User: The target is a DUF2393 domain-containing protein from a Calditrichota bacterium: MLKQMVLFVATFFLLNSSGCGENSVTGSADVRLIKNIEFTITDKINRGNELYVKGIVKNKNKSTVRPLWYVEGDFYSDNSFTLKLGGDNTSINYSLAKNETTIFELRFSSSKYNESDYPNFAVKNLRAFHEE

The starting nanobody is: EVQLVESGGGLVQTGGSLRLSCTASGSISSFFMIGWYRQVPGTQYELVAGILMGVFKNYEDSVKGRFTISRDNAKNTLYLQMNSLKPEDTGMYYCAGLLFGPVEKSWGQGTQVTVSS

Backbone model:
């Protein structure tokens, strides 16, 4: 019996809303960064046909983060960030109160790169923002 | 529409305990997030204790180790066990949660907790 061992970071879903180009998650859109947001990646999974990241985002501001807001990040080929593969963002349509946490998910797939070539992909430049 | 109704608030001396209850009119396991919130005077609501996706518990730093959030799915009830109460814990406590679909939380009316010195 063929045994294939793939190290998985644990998995779950959801929602990938629109990302723009593979080289820039927000492109040239005007954004207002939301400071004091803590990110923790809980899962990184190479699904063969997509790179998937799940994590927890925490609001460390004194004020509530109001909808509509976004989380974005950039996908890289490895933990040394050798090659930027592209980015993704996801929208969050509910408020996040002080100290509150929620789940975020980011995904990457491309016709340019074979995702299975990057078993140790990484994500960098996680940030939260509002569109202006 | 799912309604949330709090109970269990009251007056207690410093060092005492209270257990808050929040009963949902529908299945409490249907909440993507649910928790206990407190409004700091002059500010917006802040999370005191919450459950995300049914499994991830999160607490405000000042209550960690003293408060315990739990739920009973069979009774459709969320609990907050509040131990070692301090005067700083005085406030209006709200049960609130977010179902899948709606973008706004369902909120209870609140229950008053008053901790005397």
């Amino acid at each position: 019996m063929l045994k294939q061992m793939v190290l998985f970071v644990a998995t779950f879903f959801l929602l990938n809303s629109s990302g723009c180009g593979e080289n820039s998650v927000t492109g040239s859109a005007d954004v207002r960064l939301i400071k004091n947001i803590e990110f923790t990646i809980t899962d990184k999974i190479n699904r063969g046909n997509e790179l998937y990241v799940k994590g927890i985002v925490k609001n460390k501001n004194k004020s509530t983060v109001r909808p509509l807001w976004y989380v974005e990040g950039d996908f890289y080929s490895d933990n040394s960030f050798t090659l930027k593969l592209g980015g993704d963002n996801t929208s969050i349509n509910y408020s996040l109160a002080k100290n509150e946490t929620t789940i975020f998910e980011l995904r990457f797939s491309s016709s340019k790169y074979n995702e299975s070539d990057y078993p140790n992909f990484a994500v960098k430049n996680l940030r939260a923002f509002h569109e202006e | 529409e799912v309604q949330l109704v709090e109970s269990g608030g009251g007056l207690v001396q410093t060092g005492g305990s209270l257990r808050l209850s929040c009963t949902a009119s529908g299945s409490i396991s249907s909440f993507f997030m649910i928790g206990w919130y407190r409004q700091v005077p002059g500010t917006q609501y802040e999370l005191v204790a919450g459950i995300l996706m049914g499994v991830f518990k999160n607490y405000e730093d000042s209550v960690k180790g003293r408060f315990t959030i739990s739920r009973d799915n069979a009774k459709n009830t969320l609990y907050l066990q509040m131990n070692s109460l301090k005067p700083e814990d005085t406030g209006m406590y709200y049960c609130a949660g977010l179902l899948f679909g709606p973008v706004e939380k369902s909120w209870g009316q609140g229950t008053q907790v008053t901790v005397s010195s």

Where does it sit?

Expert: The contacts and binding effects here come from predicted structures, not from measurements. The nanobody covers target strand residues I56 and N99 to I103, plus loop residues N93, Y94 and K98. Its CDR2 lies against the strands, CDR1 and CDR3 meet target Y94, and binder E46 and K105 form salt bridges with target K98 and E100, respectively. Numbering is sequential along each chain, without an antibody scheme.

User: Before I put M33R on the order sheet, does it hurt binding?

Expert: Yes, predicted binding suffers badly. In CDR1, M33 only grazes target Y94 and E100 to T102. Arginine adds a salt bridge to target E100 and hydrogen bonds to the target backbone at S95 and T101, while binder K64 ends up near the like-charged target K58. Burying arginine may cost more than these bonds repay.

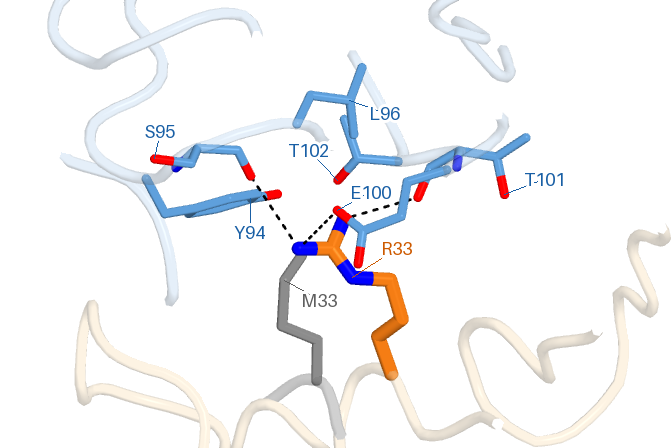
M33R is shown with the old side chain gray, the new one orange, and target Y94, S95, E100 and T101 blue. Each close-up shows one of several predicted models, with close polar atoms joined by dashes; the text goes by what most predictions agree on, which may be fewer bonds.

User: Is F32L/F56Y harmful or helpful?

Expert: Helpful, by prediction, and it becomes the parent, the design that substitutions now build on. CDR1 residue 32 still rests on target Y94. In CDR2, Y56 keeps target I56 and adds I103, while binder L52 also reaches I56. Broader hydrophobic packing may explain the gain, though neither substitution is isolated.

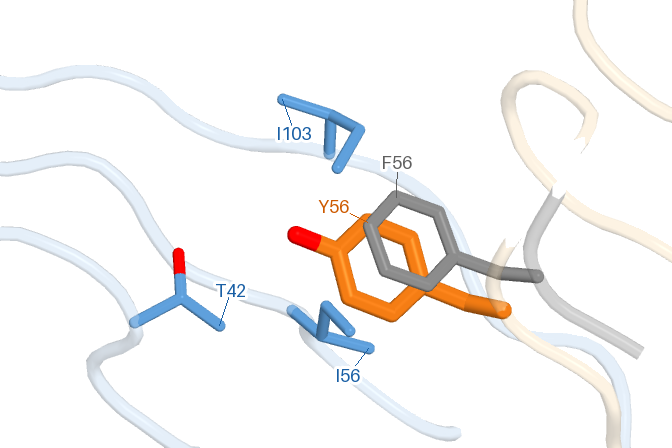
F56Y is shown with target T42, I56 and I103.

User: Could you tell me whether L32P/L52R/Y56K/V103Y improves affinity?

Expert: No, predicted affinity drops sharply, and no reliable pose emerges. The parent's L32 and V103 meet target Y94 and N93, while its L52 and Y56 cover target I56 and I103. Two positive charges probably suit that hydrophobic patch poorly, but any of the four substitutions could contribute.

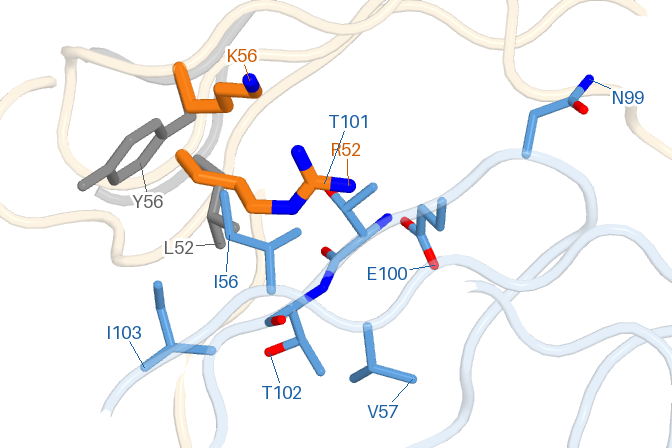
L52R/Y56K is laid onto the parent's pose beside target I56, T101, T102 and I103.

User: What's M53A likely to do to binding?

Expert: Likely nothing, so the parent stays. In CDR2, M53 lies against target I103, which alanine only brushes. That packing appears dispensable.

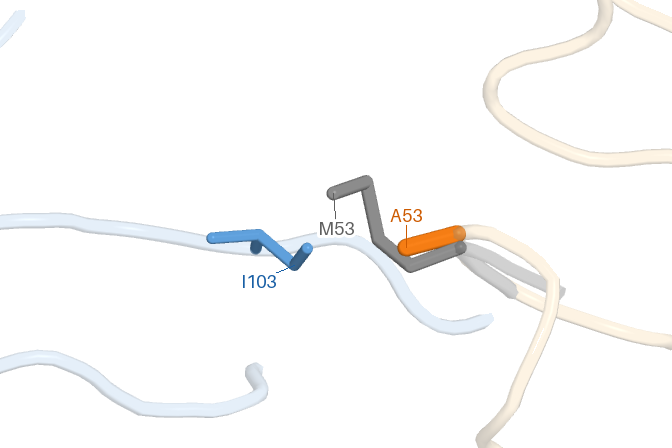
M53A is shown beside target I103.

User: Give a verdict on L52I/Y59H: tighter, looser, or same binding?

Expert: Much looser, as modelled. Isoleucine keeps target T101 and I103 but loses I56 and T102, and binder Q44 leaves target S63. CDR2 residue 59 skims target K58 either way. Branching nearer the backbone may spoil the fit at 52, though Y59H could share the blame.

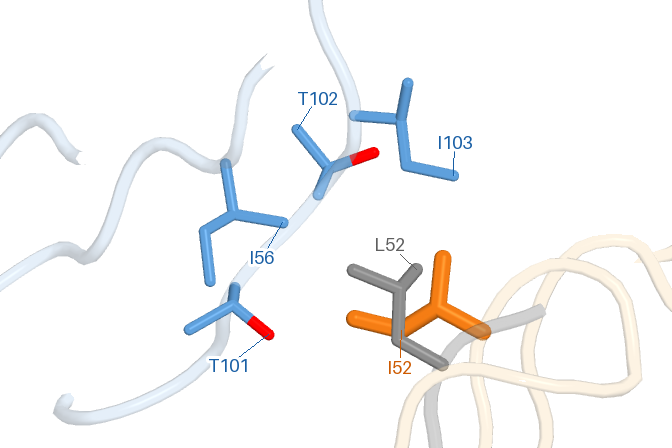
L52I is shown with target I56, T101, T102 and I103.

User: Classify L32I/L52S as affinity-enhancing, affinity-reducing, or neutral.

Expert: Strongly affinity-reducing, in the prediction. Serine trades leucine's broad packing for hydrogen bonds to target T101, and residue 32 moves from target Y94 to I103. Packing on target S63, K98 and E100 is also lost. The polar bonds seem a poor replacement for hydrophobic cover.

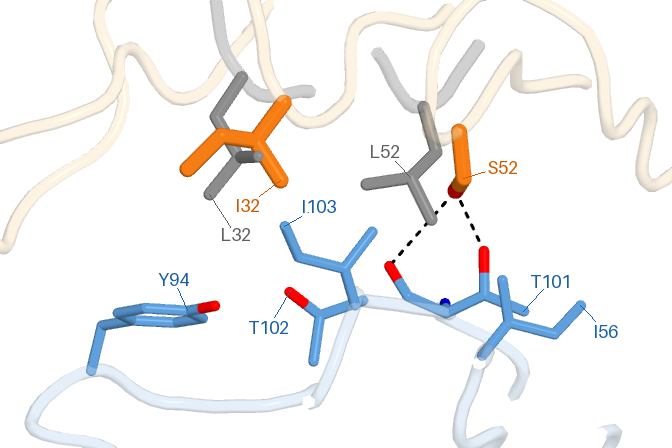
L32I/L52S is shown with target I56, Y94, T101 and I103.

User: Before I order Y56W, does it hurt binding?

Expert: No, it's predicted to be essentially neutral, and the parent keeps tyrosine. Both rings lie on target I56 and I103, so the larger one apparently adds little.

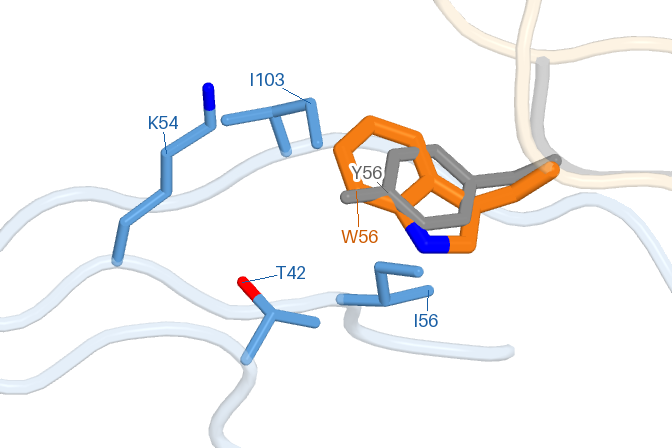
Y56W is shown with target T42, K54, I56 and I103.

User: Is L52N harmful or helpful?

Expert: Very harmful, by prediction. Leucine spans target I56 and T101 to I103, whereas the asparagine variant cannot be placed with confidence. Asparagine is similar in size but polar, which suggests this position needs a hydrophobic side chain.

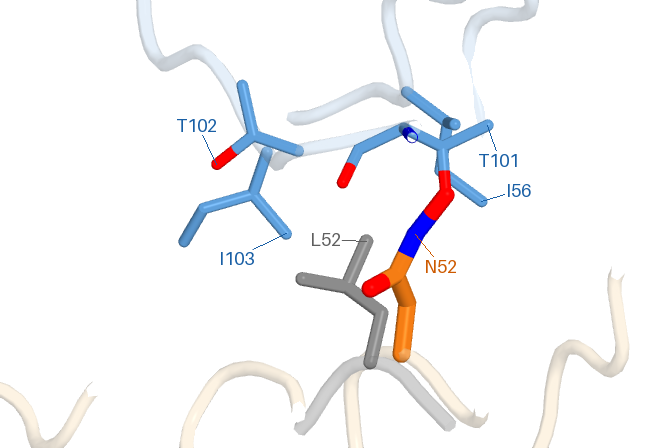
L52N is shown with target I56, T101, T102 and I103.

User: Does L52I/Y59L improve affinity?

Expert: No, computed affinity drops steeply. The pose is too uncertain to say what becomes of L52's strand packing or Y59's faint contact with target K58. Isoleucine again looks suspect, although both variants carrying it also change residue 59.

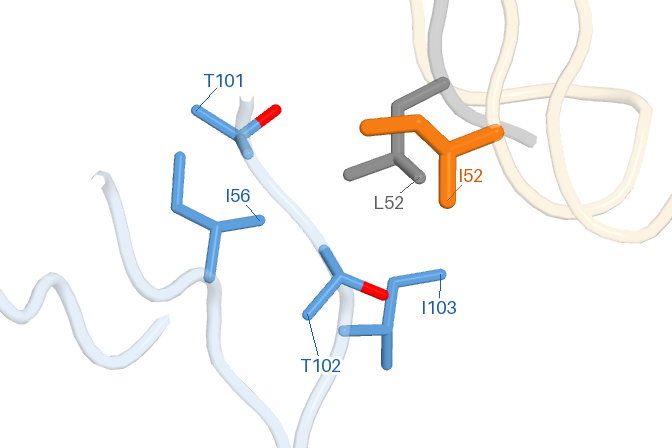
L52I is shown near target I56 and T101 to I103.

User: What's L98D likely to do to binding?

Expert: Likely diminish it greatly. In CDR3, L98 leans on target Y94, while aspartate sits near the negative target E100. The pose shifts, and binder L32 and M33 lose Y94 too. Repulsion and lost packing are both plausible causes.

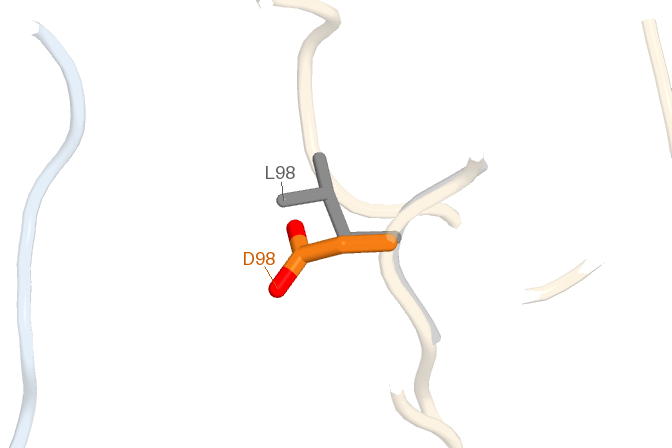
L98D is shown with the parent laid onto the new pose and no target residue close enough to draw.

User: Your verdict on P102A: tighter, looser, or the same?

Expert: Tighter, as modelled, making this the new parent. In CDR3, proline has no steady target contact, and alanine only brushes target N93 and Y94. Such light contacts hardly explain the gain; removing proline may let the loop settle better.

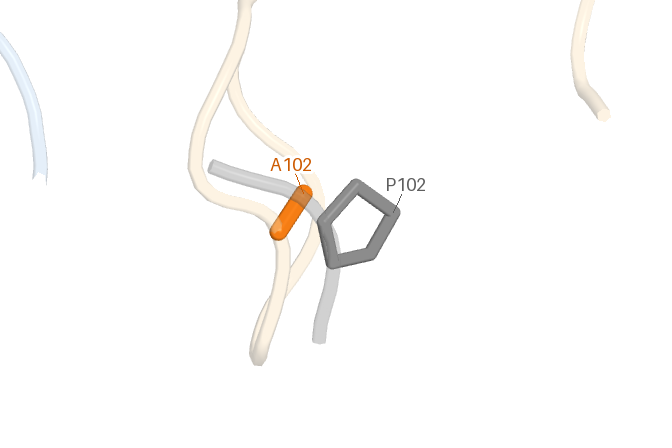
P102A is shown with no target residue close enough to draw.

User: Classify M53A/K57T: affinity-enhancing, affinity-reducing, or neutral?

Expert: Neutral in the prediction, so it isn't carried forward. Alanine again mostly withdraws from target I103, and CDR2 residue 57 has no lasting target contact in either form. Binder N58 loses its packing on target T101 at no evident cost.

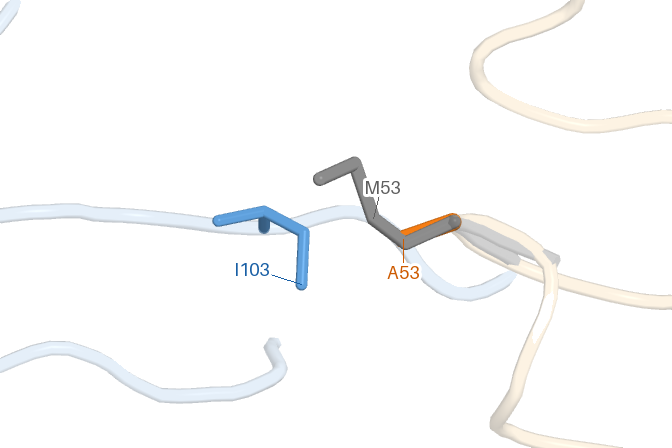
M53A is shown next to target I103.

User: Before S29T/M53A/F100Y/V103T goes on the order sheet, does it hurt binding?

Expert: No, it's actually predicted to help, and all four enter the parent. Residues 29 in CDR1 and 100 in CDR3 make no steady target contact before or after. A53 here keeps the packing on target I103, and binder T103 rests on target N93 as valine did. Framework Q44 and L47 lose hydrogen bonds to the target backbone. The contacts don't explain the gain, and no single substitution can take credit.

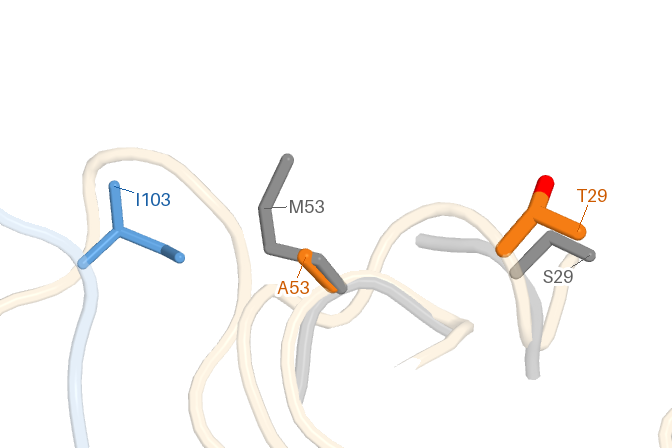
M53A and S29T are shown with target I103.

User: Is L52K/L98D harmful or helpful?

Expert: Very harmful, by prediction, with no dependable pose. Charges replace the leucines that cover the target's strands and its Y94, probably undermining both hydrophobic patches at once.

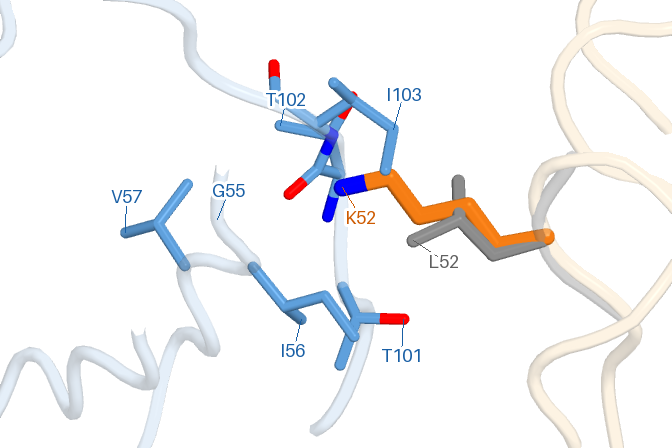
L52K is laid onto the parent's pose beside target I56, T101, T102 and I103.

User: Can you tell me whether L32R/T103S improves affinity?

Expert: No, predicted affinity drops. R32 still meets target Y94, and S103 still meets target N93. Binder M33 gains packing on Y94, while A53 loses target I103. These small changes leave the cause unclear, though arginine may suit Y94's surroundings less well than leucine.

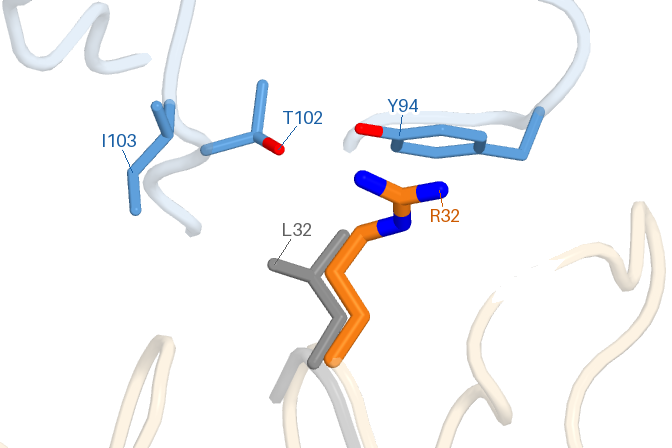
L32R is shown with target Y94, T102 and I103.

User: What's L98D alone likely to do in the current parent?

Expert: Likely diminish binding greatly again. Aspartate keeps leucine's contact with target Y94 this time, but lies near target E100. The backbone of binder G101 gains a hydrogen bond to Y94, and binder T103 loses target N93. A loss despite retained Y94 packing points toward charge repulsion.

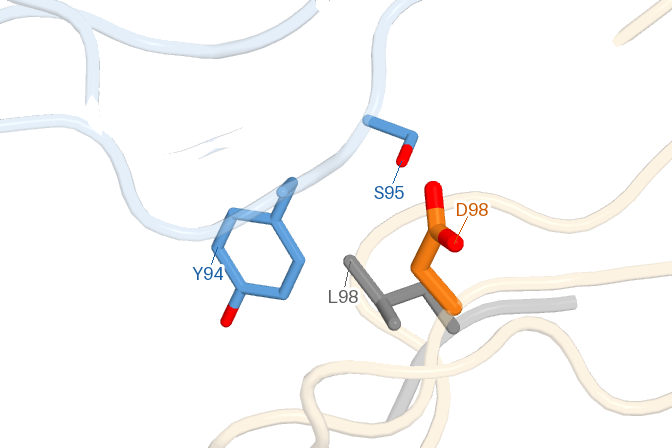
L98D is shown with target Y94 and S95.

User: Give a verdict on Y56G/L98R: tighter, looser, or the same?

Expert: Looser, as modelled. Glycine gives up the ring's packing on target T42, I56 and I103, and binder A53 loses I103, though binder V55 and L32 pick up I56 and I103, respectively. R98 keeps target Y94 and adds a hydrogen bond to the backbone of target S95. The missing ring is a plausible cause, but it isn't isolated.

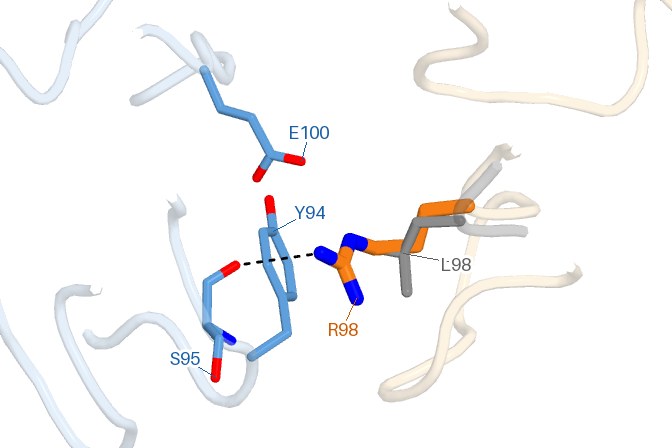
L98R is shown with target Y94, S95 and E100.

User: Which design comes out best overall?

Expert: The S29T/F32L/M53A/F56Y/F100Y/P102A/V103T variant, which has a confidently modelled interface and is predicted to bind far better than the start: EVQLVESGGGLVQTGGSLRLSCTASGSITSFLMIGWYRQVPGTQYELVAGILAGVYKNYEDSVKGRFTISRDNAKNTLYLQMNSLKPEDTGMYYCAGLLYGATEKSWGQGTQVTVSS

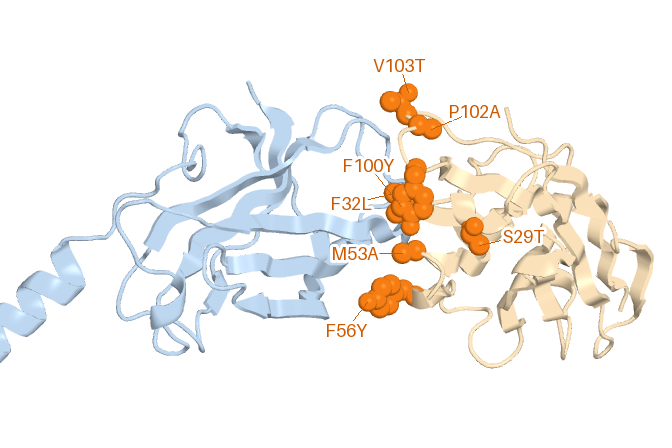
The final complex is shown with the target pale blue, the binder pale orange, and side chains that differ from the start as orange spheres.

User: What does this target want from a binder?

Expert: The predictions favor hydrophobic cover on two patches. Over target I56 and T101 to I103, they favor leucine at binder position 52 and an aromatic ring at 56, with tyrosine and tryptophan about equal; position 53 can be small. At target Y94, they favor binder leucines at 32 and 98, with alanine over proline at nearby 102. The best design also keeps polar contacts that no variant tests directly: binder E46 with target K98, binder Y37 and K105 with target E100, and binder N58 with the backbone of target N99.

On the binder, the predictions argue against aspartate at 98, arginine at 33, and replacing L52, since every variant that changes it fares far worse, even those with isoleucine. An extra hydrogen bond or salt bridge is no assurance of better predicted binding here.